The target was a nucleotide-binding universal stress protein of the UspA family, from Cohaesibacter.

Target sequence: MVNKILVAIDIEHRDSAVRALKQAKLLAEACDAEIHVCFVLAYGFYDYVKPFLVEEVLKDTIANVKVELVGVIRQAGLSDEFVSRHVLKGGVHQQILLLAEKLKPAYIVLNGHSPDATSGVTGPVTAHIARLAPCNLLIVK

Starting nanobody (VHH), numbered sequentially along the chain: EVQLVESGGGLVQTGDSLRLSCAASGSIFSIIAMAWFRQAPGKQRELVARVFSDGNIKYADFAKVRFTISRDTAKQTVYLQMSSLRPEDTAVYYCAVLISQVRYWGQGTQVTVSS

Structure prediction before any mutation:
Amino acid sequence: MVNKILVAIDIEHRDSAVRALKQAKLLAEACDAEIHVCFVLAYGFYDYVKPFLVEEVLKDTIANVKVELVGVIRQAGLSDEFVSRHVLKGGVHQQILLLAEKLKPAYIVLNGHSPDATSGVTGPVTAHIARLAPCNLLIVK
Amino acid sequence: EVQLVESGGGLVQTGDSLRLSCAASGSIFSIIAMAWFRQAPGKQRELVARVFSDGNIKYADFAKVRFTISRDTAKQTVYLQMSSLRPEDTAVYYCAVLISQVRYWGQGTQVTVSS
């Protein structure tokens, strides 16, 4: 049986994302687990601005997110070539929970609430996941 | 205490195929992933393909069509089947494994593809 750790991060808050990934690394070492990282392009931002974006700008946005994920993963001391990366679109807690159903991770790791967060994982999202998660949850402050 | 032994490299001609293998031994408590990397002269080492213990595979864009990674879990061995080789595939090919979030490297095997 292969253990998996799912880390949901907000790449716009790099310091807290790196802290969450560092804790996920410790869990993965202890559990001999694969690390999966996800970021959700939230409905409010994505749906609101999508009708006004040219296709090329939207593709560039996704590409930039992928580059930022690599940077955060490397800063946490992980070998990014061995980290599975998921860029999701939709409702943040919904997409995290759907991915967790698919992956069946031993843990979901979240970076903690930031009062100035503009996207990604926030306090209400954390509360929803805490109620509905099908597995262990680690909230990293 | 982790040993990786690569084999199967050599000199071939454009269009030829090669099969690389890498056997892991020693303190290999739980191999999470096995991979092939390559380093061409004057370039940085780059991923060719990786495979996780659950069968999840990723290829670099240049490898997707022409190369196949596979593993034999009973032998703790990873293979790279390379087809339709080109001169730009000339590189030292390195085996790598991930154990407890530590990446271990083999010594590498030279692949040279002549025109």
């Amino acid at each position: 049986m292969v253990n998996k750790i799912l880390v949901a991060i907000d790449i716009e808050h790099r310091d807290s994302a790196v802290r969450a990934l560092k804790q996920a690394k410790l869990l993965a070492e202890a559990c001999d687990a694969e690390i999966h990282v996800c970021f959700v392009l939230a409905y409010g931002f994505y749906d609101y601005v999508k009708p006004f974006l040219v296709e090329e700008v939207l593709k560039d946005t996704i590409a930039n997110v992928k580059v930022e994920l690599v940077g955060v993963i490397r800063q946490a001391g992980l070998s990014d070539e061995f980290v599975s990366r998921h860029v999701l679109k939709g409702g943040v807690h919904q997409q995290i929970l759907l991915l967790a159903e698919k992956l069946k991770p031993a843990y979901i790791v979240l970076n903690g609430h930031s009062p100035d967060a503009t996207s990604g994982v926030t306090g209400p999202v954390t509360a929803h996941i805490a109620r509905l998660a099908p597995c262990n949850l680690l909230i990293v402050k | 205490e982790v040993q990786l032994v690569e084999s199967g490299g050599g000199l071939v001609q454009t269009g030829d195929s090669l099969r690389l293998s890498c056997a892991a031994s020693g303190s290999i408590f739980s191999i999470i992933a096995m991979a092939w990397f390559r380093q061409a002269p004057g370039k940085q080492r780059e991923l060719v393909a990786r495979v996780f213990s659950d069968g999840n595979i990723k290829y670099a864009d240049f490898a997707k069509v022409r190369f196949t990674i596979s593993r034999d879990t009973a032998k703790q061995t990873v293979y790279l089947q390379m087809s339709s080789l080109r001169p730009e595939d000339t590189a030292v090919y390195y085996c790598a494994v991930l154990i407890s979030q530590v990446r271990y490297w083999g010594q590498g095997t030279q692949v040279t593809v002549s025109s």

All structures and effects on binding were computed, not measured.

The first candidate combined F52W in CDR2 with L98E in CDR3 and was a far poorer predicted binder than the starting design. Binder F52 had rested against target E34 and F82, and binder L98 against the same F82. The variant could not be placed reliably. A bulkier ring or a charge beside that phenylalanine may have spoiled the fit.

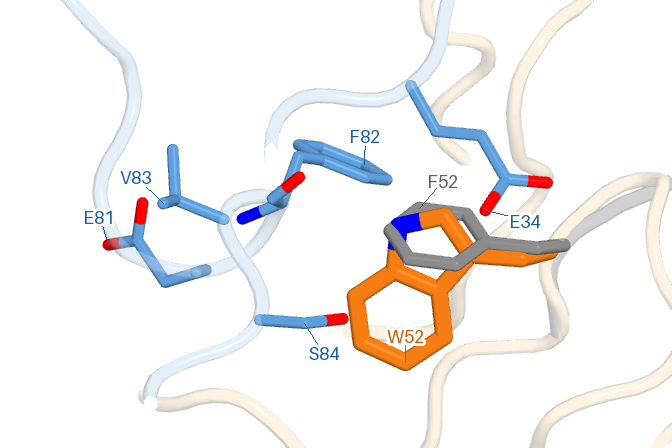
F52W overlaid on the parent pose near target E34, F82 and S84, with the old side chain gray, the new one orange and target residues blue. Throughout, dashed lines are the polar contacts of just the one model drawn; the description keeps to bonds found in a majority of the models.

S30T in CDR1 and D54S in CDR2 were together predicted to improve binding. Binder T30 hydrogen-bonded to target D32, which serine had only touched. Binder D54 had formed a salt bridge with target K4 but sat near the negative E34, whereas S54 hydrogen-bonded to E34, as binder N56 now did too. Relief of repulsion plausibly helped, although neither change was tested alone. Both were carried forward in the new parent sequence.

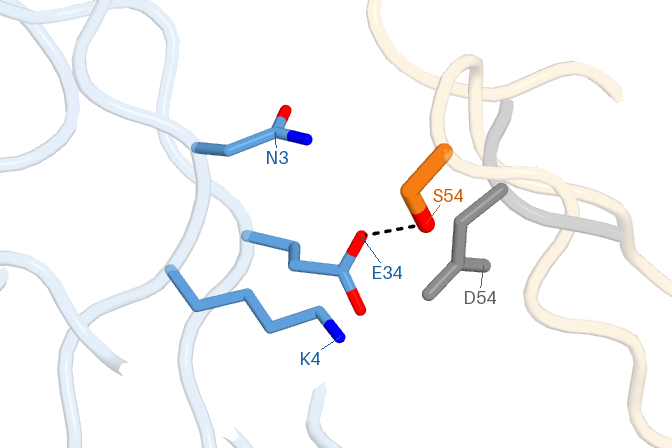
D54S beside target N3, K4 and E34.

L98V in CDR3 was expected to hurt binding greatly. Valine still touched target F82, but the hydrogen bonds from binder R50 to target S84 and from binder N56 to target E34 disappeared. The shorter side chain may have altered how the whole interface settled.

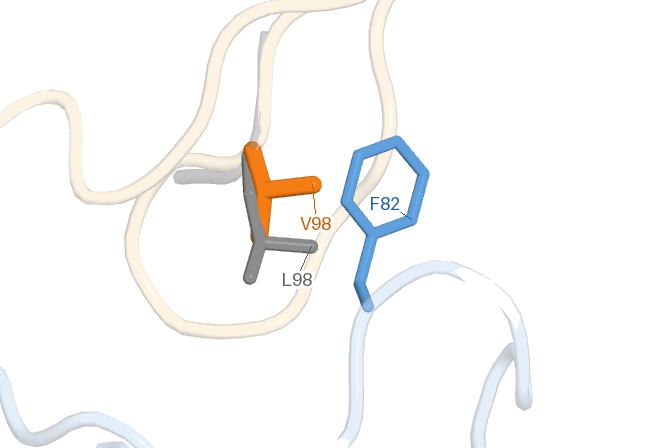
L98V beside target F82.

Pairing S100R with Q101I in CDR3 gave a much poorer predicted binder. Binder S100 had only grazed target E29, while arginine lay against it and hydrogen-bonded to its backbone. Isoleucine kept the glutamine's contacts with target K25, A28 and E29, but lost L78 and the hydrogen bond to the target A33 backbone. Target E34 gained contact with binder I32 and lost its bond to binder N56. The missing hydrogen bonds may have outweighed the gains.

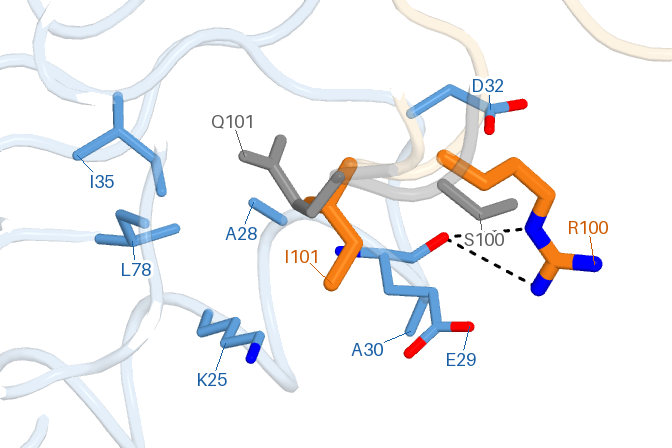
Q101I and S100R among target K25, A28, E29, D32 and L78.

With I32L in CDR1 and K58R in CDR2, predicted binding was about the same, and the parent sequence was retained. Leucine touched target D32 as isoleucine had, and arginine kept a positive charge near target R85. Both changes preserved the local chemistry.

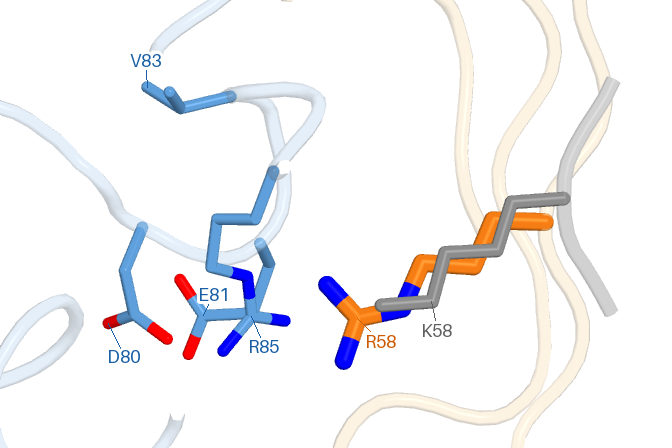
K58R near target D80, E81, V83 and R85.

R103G in CDR3 was predicted to impair binding severely. The arginine had formed a salt bridge with target E81 and leaned on F82. Glycine instead made a backbone hydrogen bond to target S79, while binder A96 reached target F82 and binder K58 no longer sat close to target R85. These adjustments apparently could not replace a long, positive side chain.

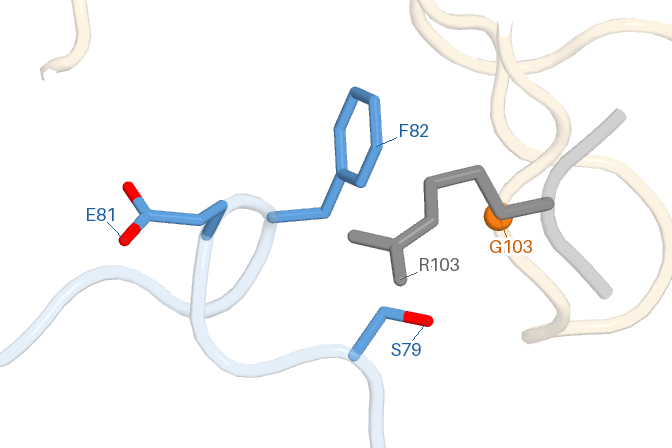
R103G beside target S79, E81 and F82.

The candidate carrying F52A in CDR2 was a far poorer predicted binder. The phenylalanine had lain against target E34 and F82, and with alanine no dependable arrangement emerged. A methyl group was probably too small to cover that surface.

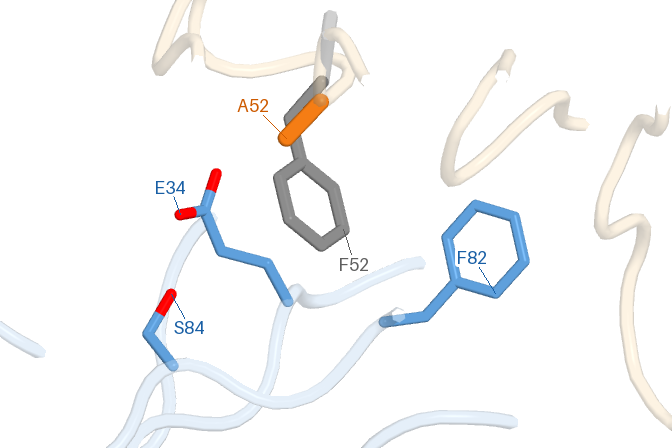
F52A overlaid on the parent pose near target E34, F82 and S84.

Together, the CDR3 changes Q101R and R103S were expected to hurt binding badly. In the parent sequence, binder Q101 lay along the target helix bearing K25 and bonded to the target A33 backbone, while binder R103 paired with target E81. The variant's position was uncertain, and disturbing either site could have been responsible.

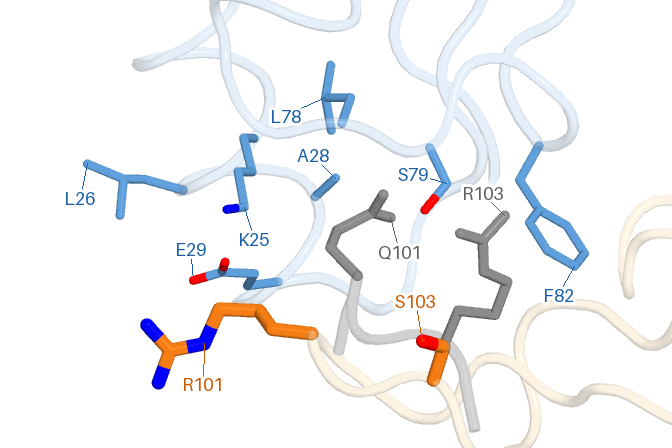
Q101R and R103S overlaid on the parent pose near target K25, A28, E29, L78, S79 and F82.

K58H in CDR2 made a poorer predicted binder. Lysine had sat near the like charge of target R85, and histidine made no lasting contact with the target. Removing a repulsion would ordinarily help, so the contacts did not explain this result.

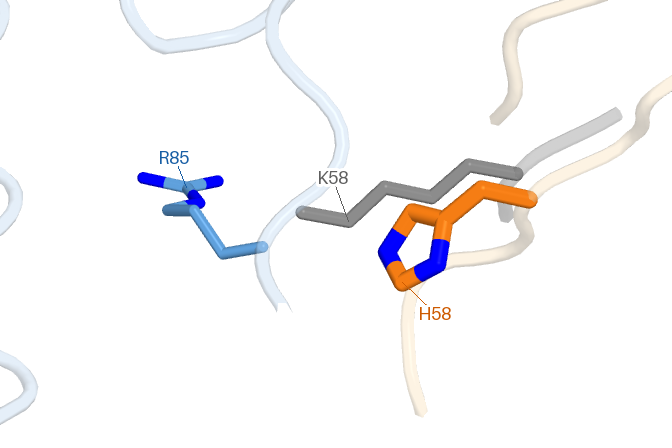
K58H near target R85.

The change A33P in CDR1 was predicted to impair binding greatly. Binder A33 had nestled against target F82, and the proline variant yielded no trustworthy complex. Proline restricts the backbone and lacks an amide hydrogen, so it may have distorted the binder around that ring.

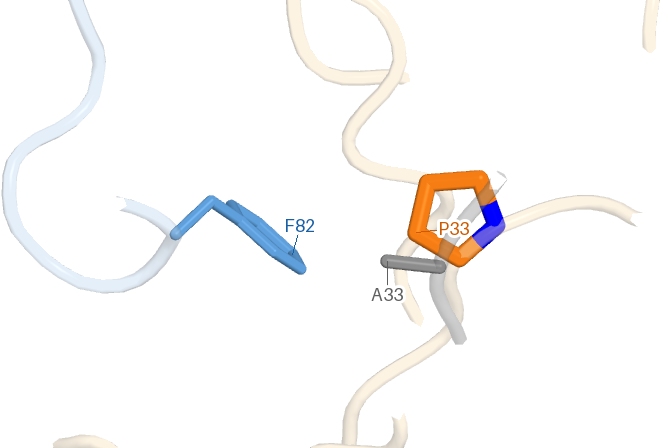
Binder A33P overlaid on the parent pose beside target F82.

R50T in CDR2 produced a much poorer predicted binder. The arginine had touched target F82 and hydrogen-bonded to target S84 and the E81 backbone. The variant could not be positioned with confidence, but threonine was probably too short to span these residues.

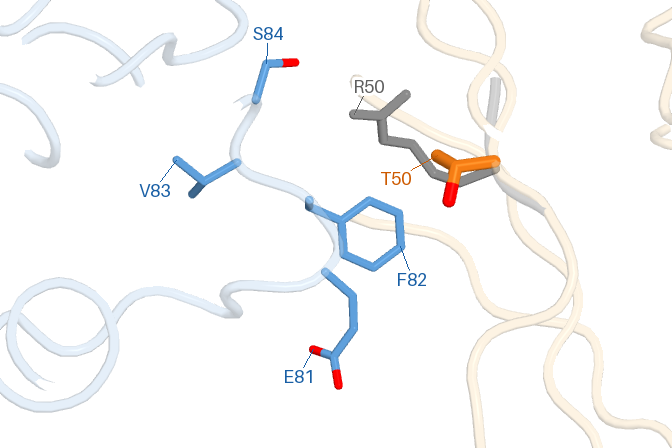
R50T overlaid on the parent pose near target E81, F82, V83 and S84.

T30K in CDR1 left predicted binding essentially unchanged and was not kept. Lysine touched target D32 without the threonine's hydrogen bond. That bond therefore seemed dispensable, a hint that D54S had mattered more in the earlier pair.

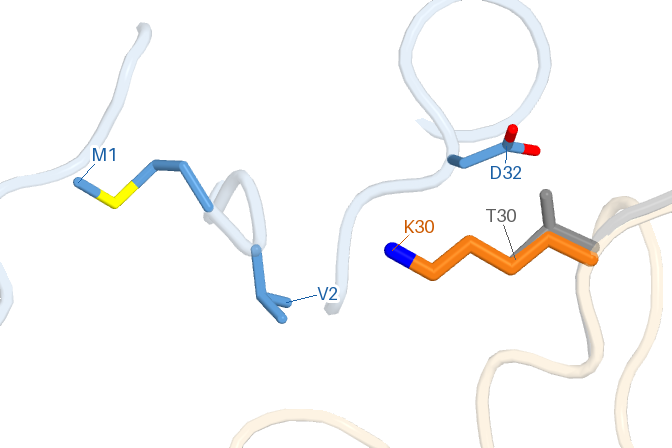
T30K beside target M1, V2 and D32.

Combining R50S and S54Q in CDR2 was expected to hurt binding severely. Binder R50 had bridged target E81, F82 and S84, and binder S54 had bonded to target E34. No reliable placement was found. Given R50T, losing the arginine could have been enough, so the glutamine's own effect remained unknown.

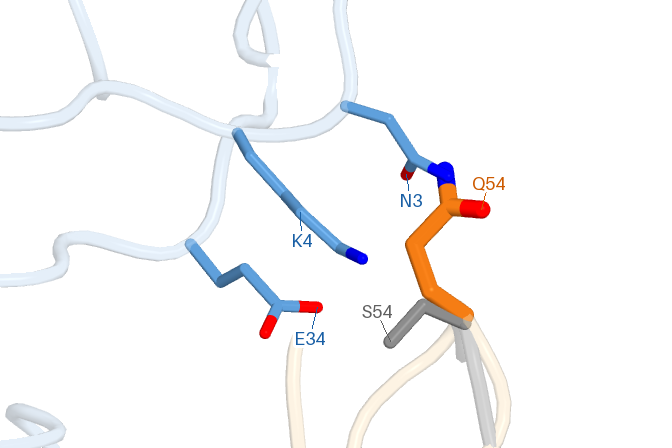
S54Q overlaid on the parent pose near target N3, K4 and E34.

With R103Y in CDR3, the candidate was a far poorer predicted binder. Its contacts could not be established. Tyrosine could in principle lie against target F82 as arginine had, but could not form the salt bridge with target E81. Taken with R103G, this suggested that the positive charge mattered.

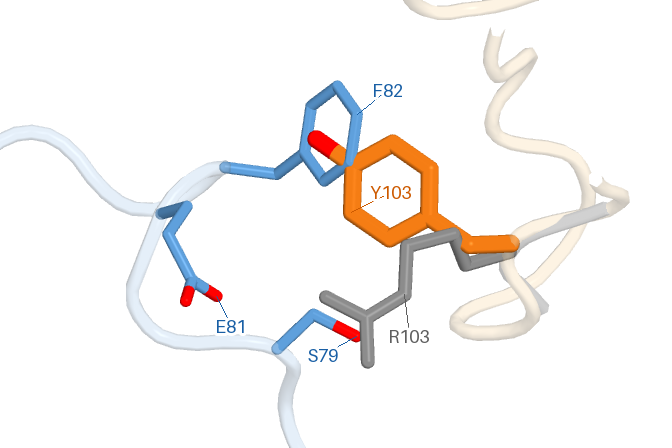
R103Y overlaid on the parent pose near target S79, E81 and F82.

S100K in CDR3 was predicted to improve binding and joined the parent sequence. Where serine had scarcely reached target E29, lysine rested against it, hydrogen-bonded to its backbone and formed a salt bridge with target D32. A long, positive side chain appeared to suit this acidic patch. The earlier S100R had made similar E29 contacts, but lacked the salt bridge and came with Q101I, and either difference could explain the contrast.

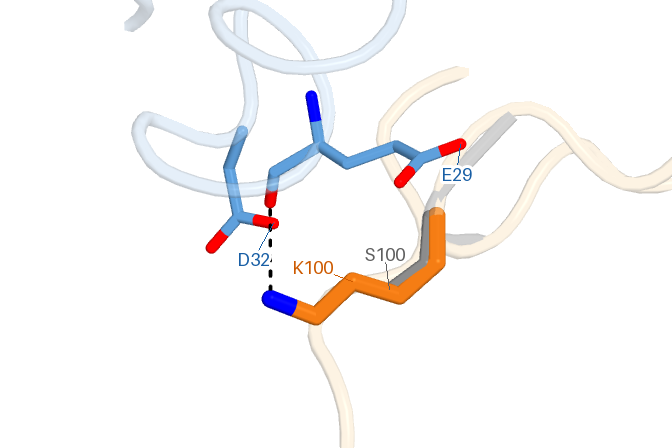
S100K beside target E29 and D32.

I32W in CDR1 with N56K in CDR2 was predicted to impair binding greatly. Binder I32 had touched target D32, and binder N56 had hydrogen-bonded to target E34 and S84. The modelled complex was too uncertain to give new contacts. Crowding by tryptophan, loss of the asparagine's bonds, or both may have been the cause.

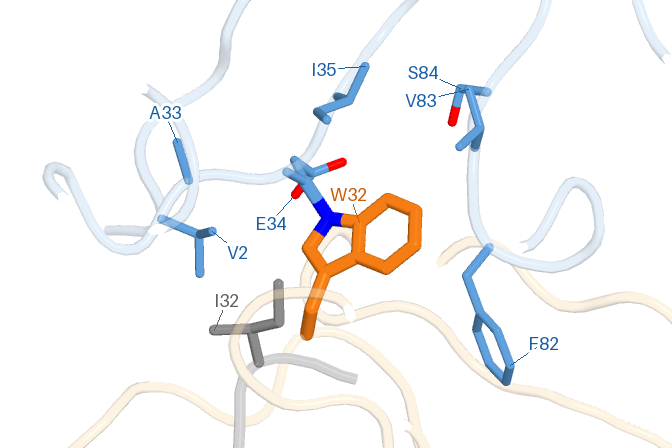
I32W near target V2, A33, E34, F82 and S84.

The best design overall carried S30T, D54S and S100K. It was a far better predicted binder than the start, and its interface was modelled with confidence.

Final sequence: EVQLVESGGGLVQTGDSLRLSCAASGSIFTIIAMAWFRQAPGKQRELVARVFSSGNIKYADFAKVRFTISRDTAKQTVYLQMSSLRPEDTAVYYCAVLIKQVRYWGQGTQVTVSS

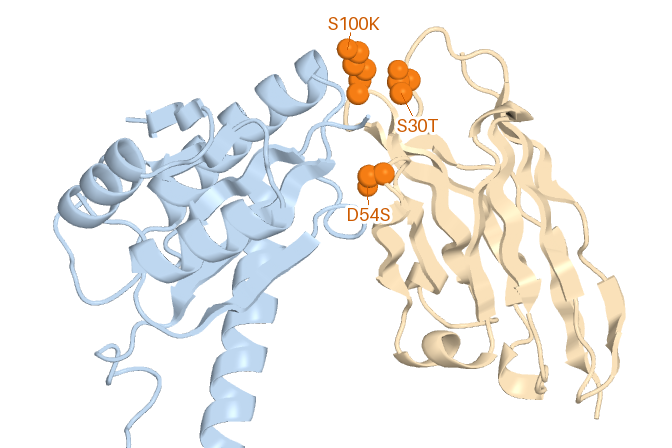
The whole final complex, with the target pale blue, the binder pale orange and side chains that differ from the start as orange spheres.

The predictions favored a binder that enclosed target F82, using A33, A35, F37, R50, F52, L98 and R103. Within this group, they preferred alanine at 33, phenylalanine at 52 and leucine at 98, along with arginine at 50 to reach target S84 and the E81 backbone, and arginine at 103 to pair with the E81 side chain. The framework contacts from binder A35, F37 and L47 were never varied.

Around that center, the predictions favored small, neutral polar residues at binder 54 and 56 facing target E34, lysine at 100 facing target E29 and D32, and glutamine at 101 to bond to the target A33 backbone. Binder position 30 tolerated lysine, and 32 and 58 tolerated a conservative pair of changes. The predictions argued against shrinking the side chains around target F82, replacing either interface arginine, or putting proline at binder 33 or histidine at 58. Tryptophan at binder 32 or 52, lysine at 56, glutamate at 98 and replacement of Q101 also looked unfavorable, though each was seen only alongside another change.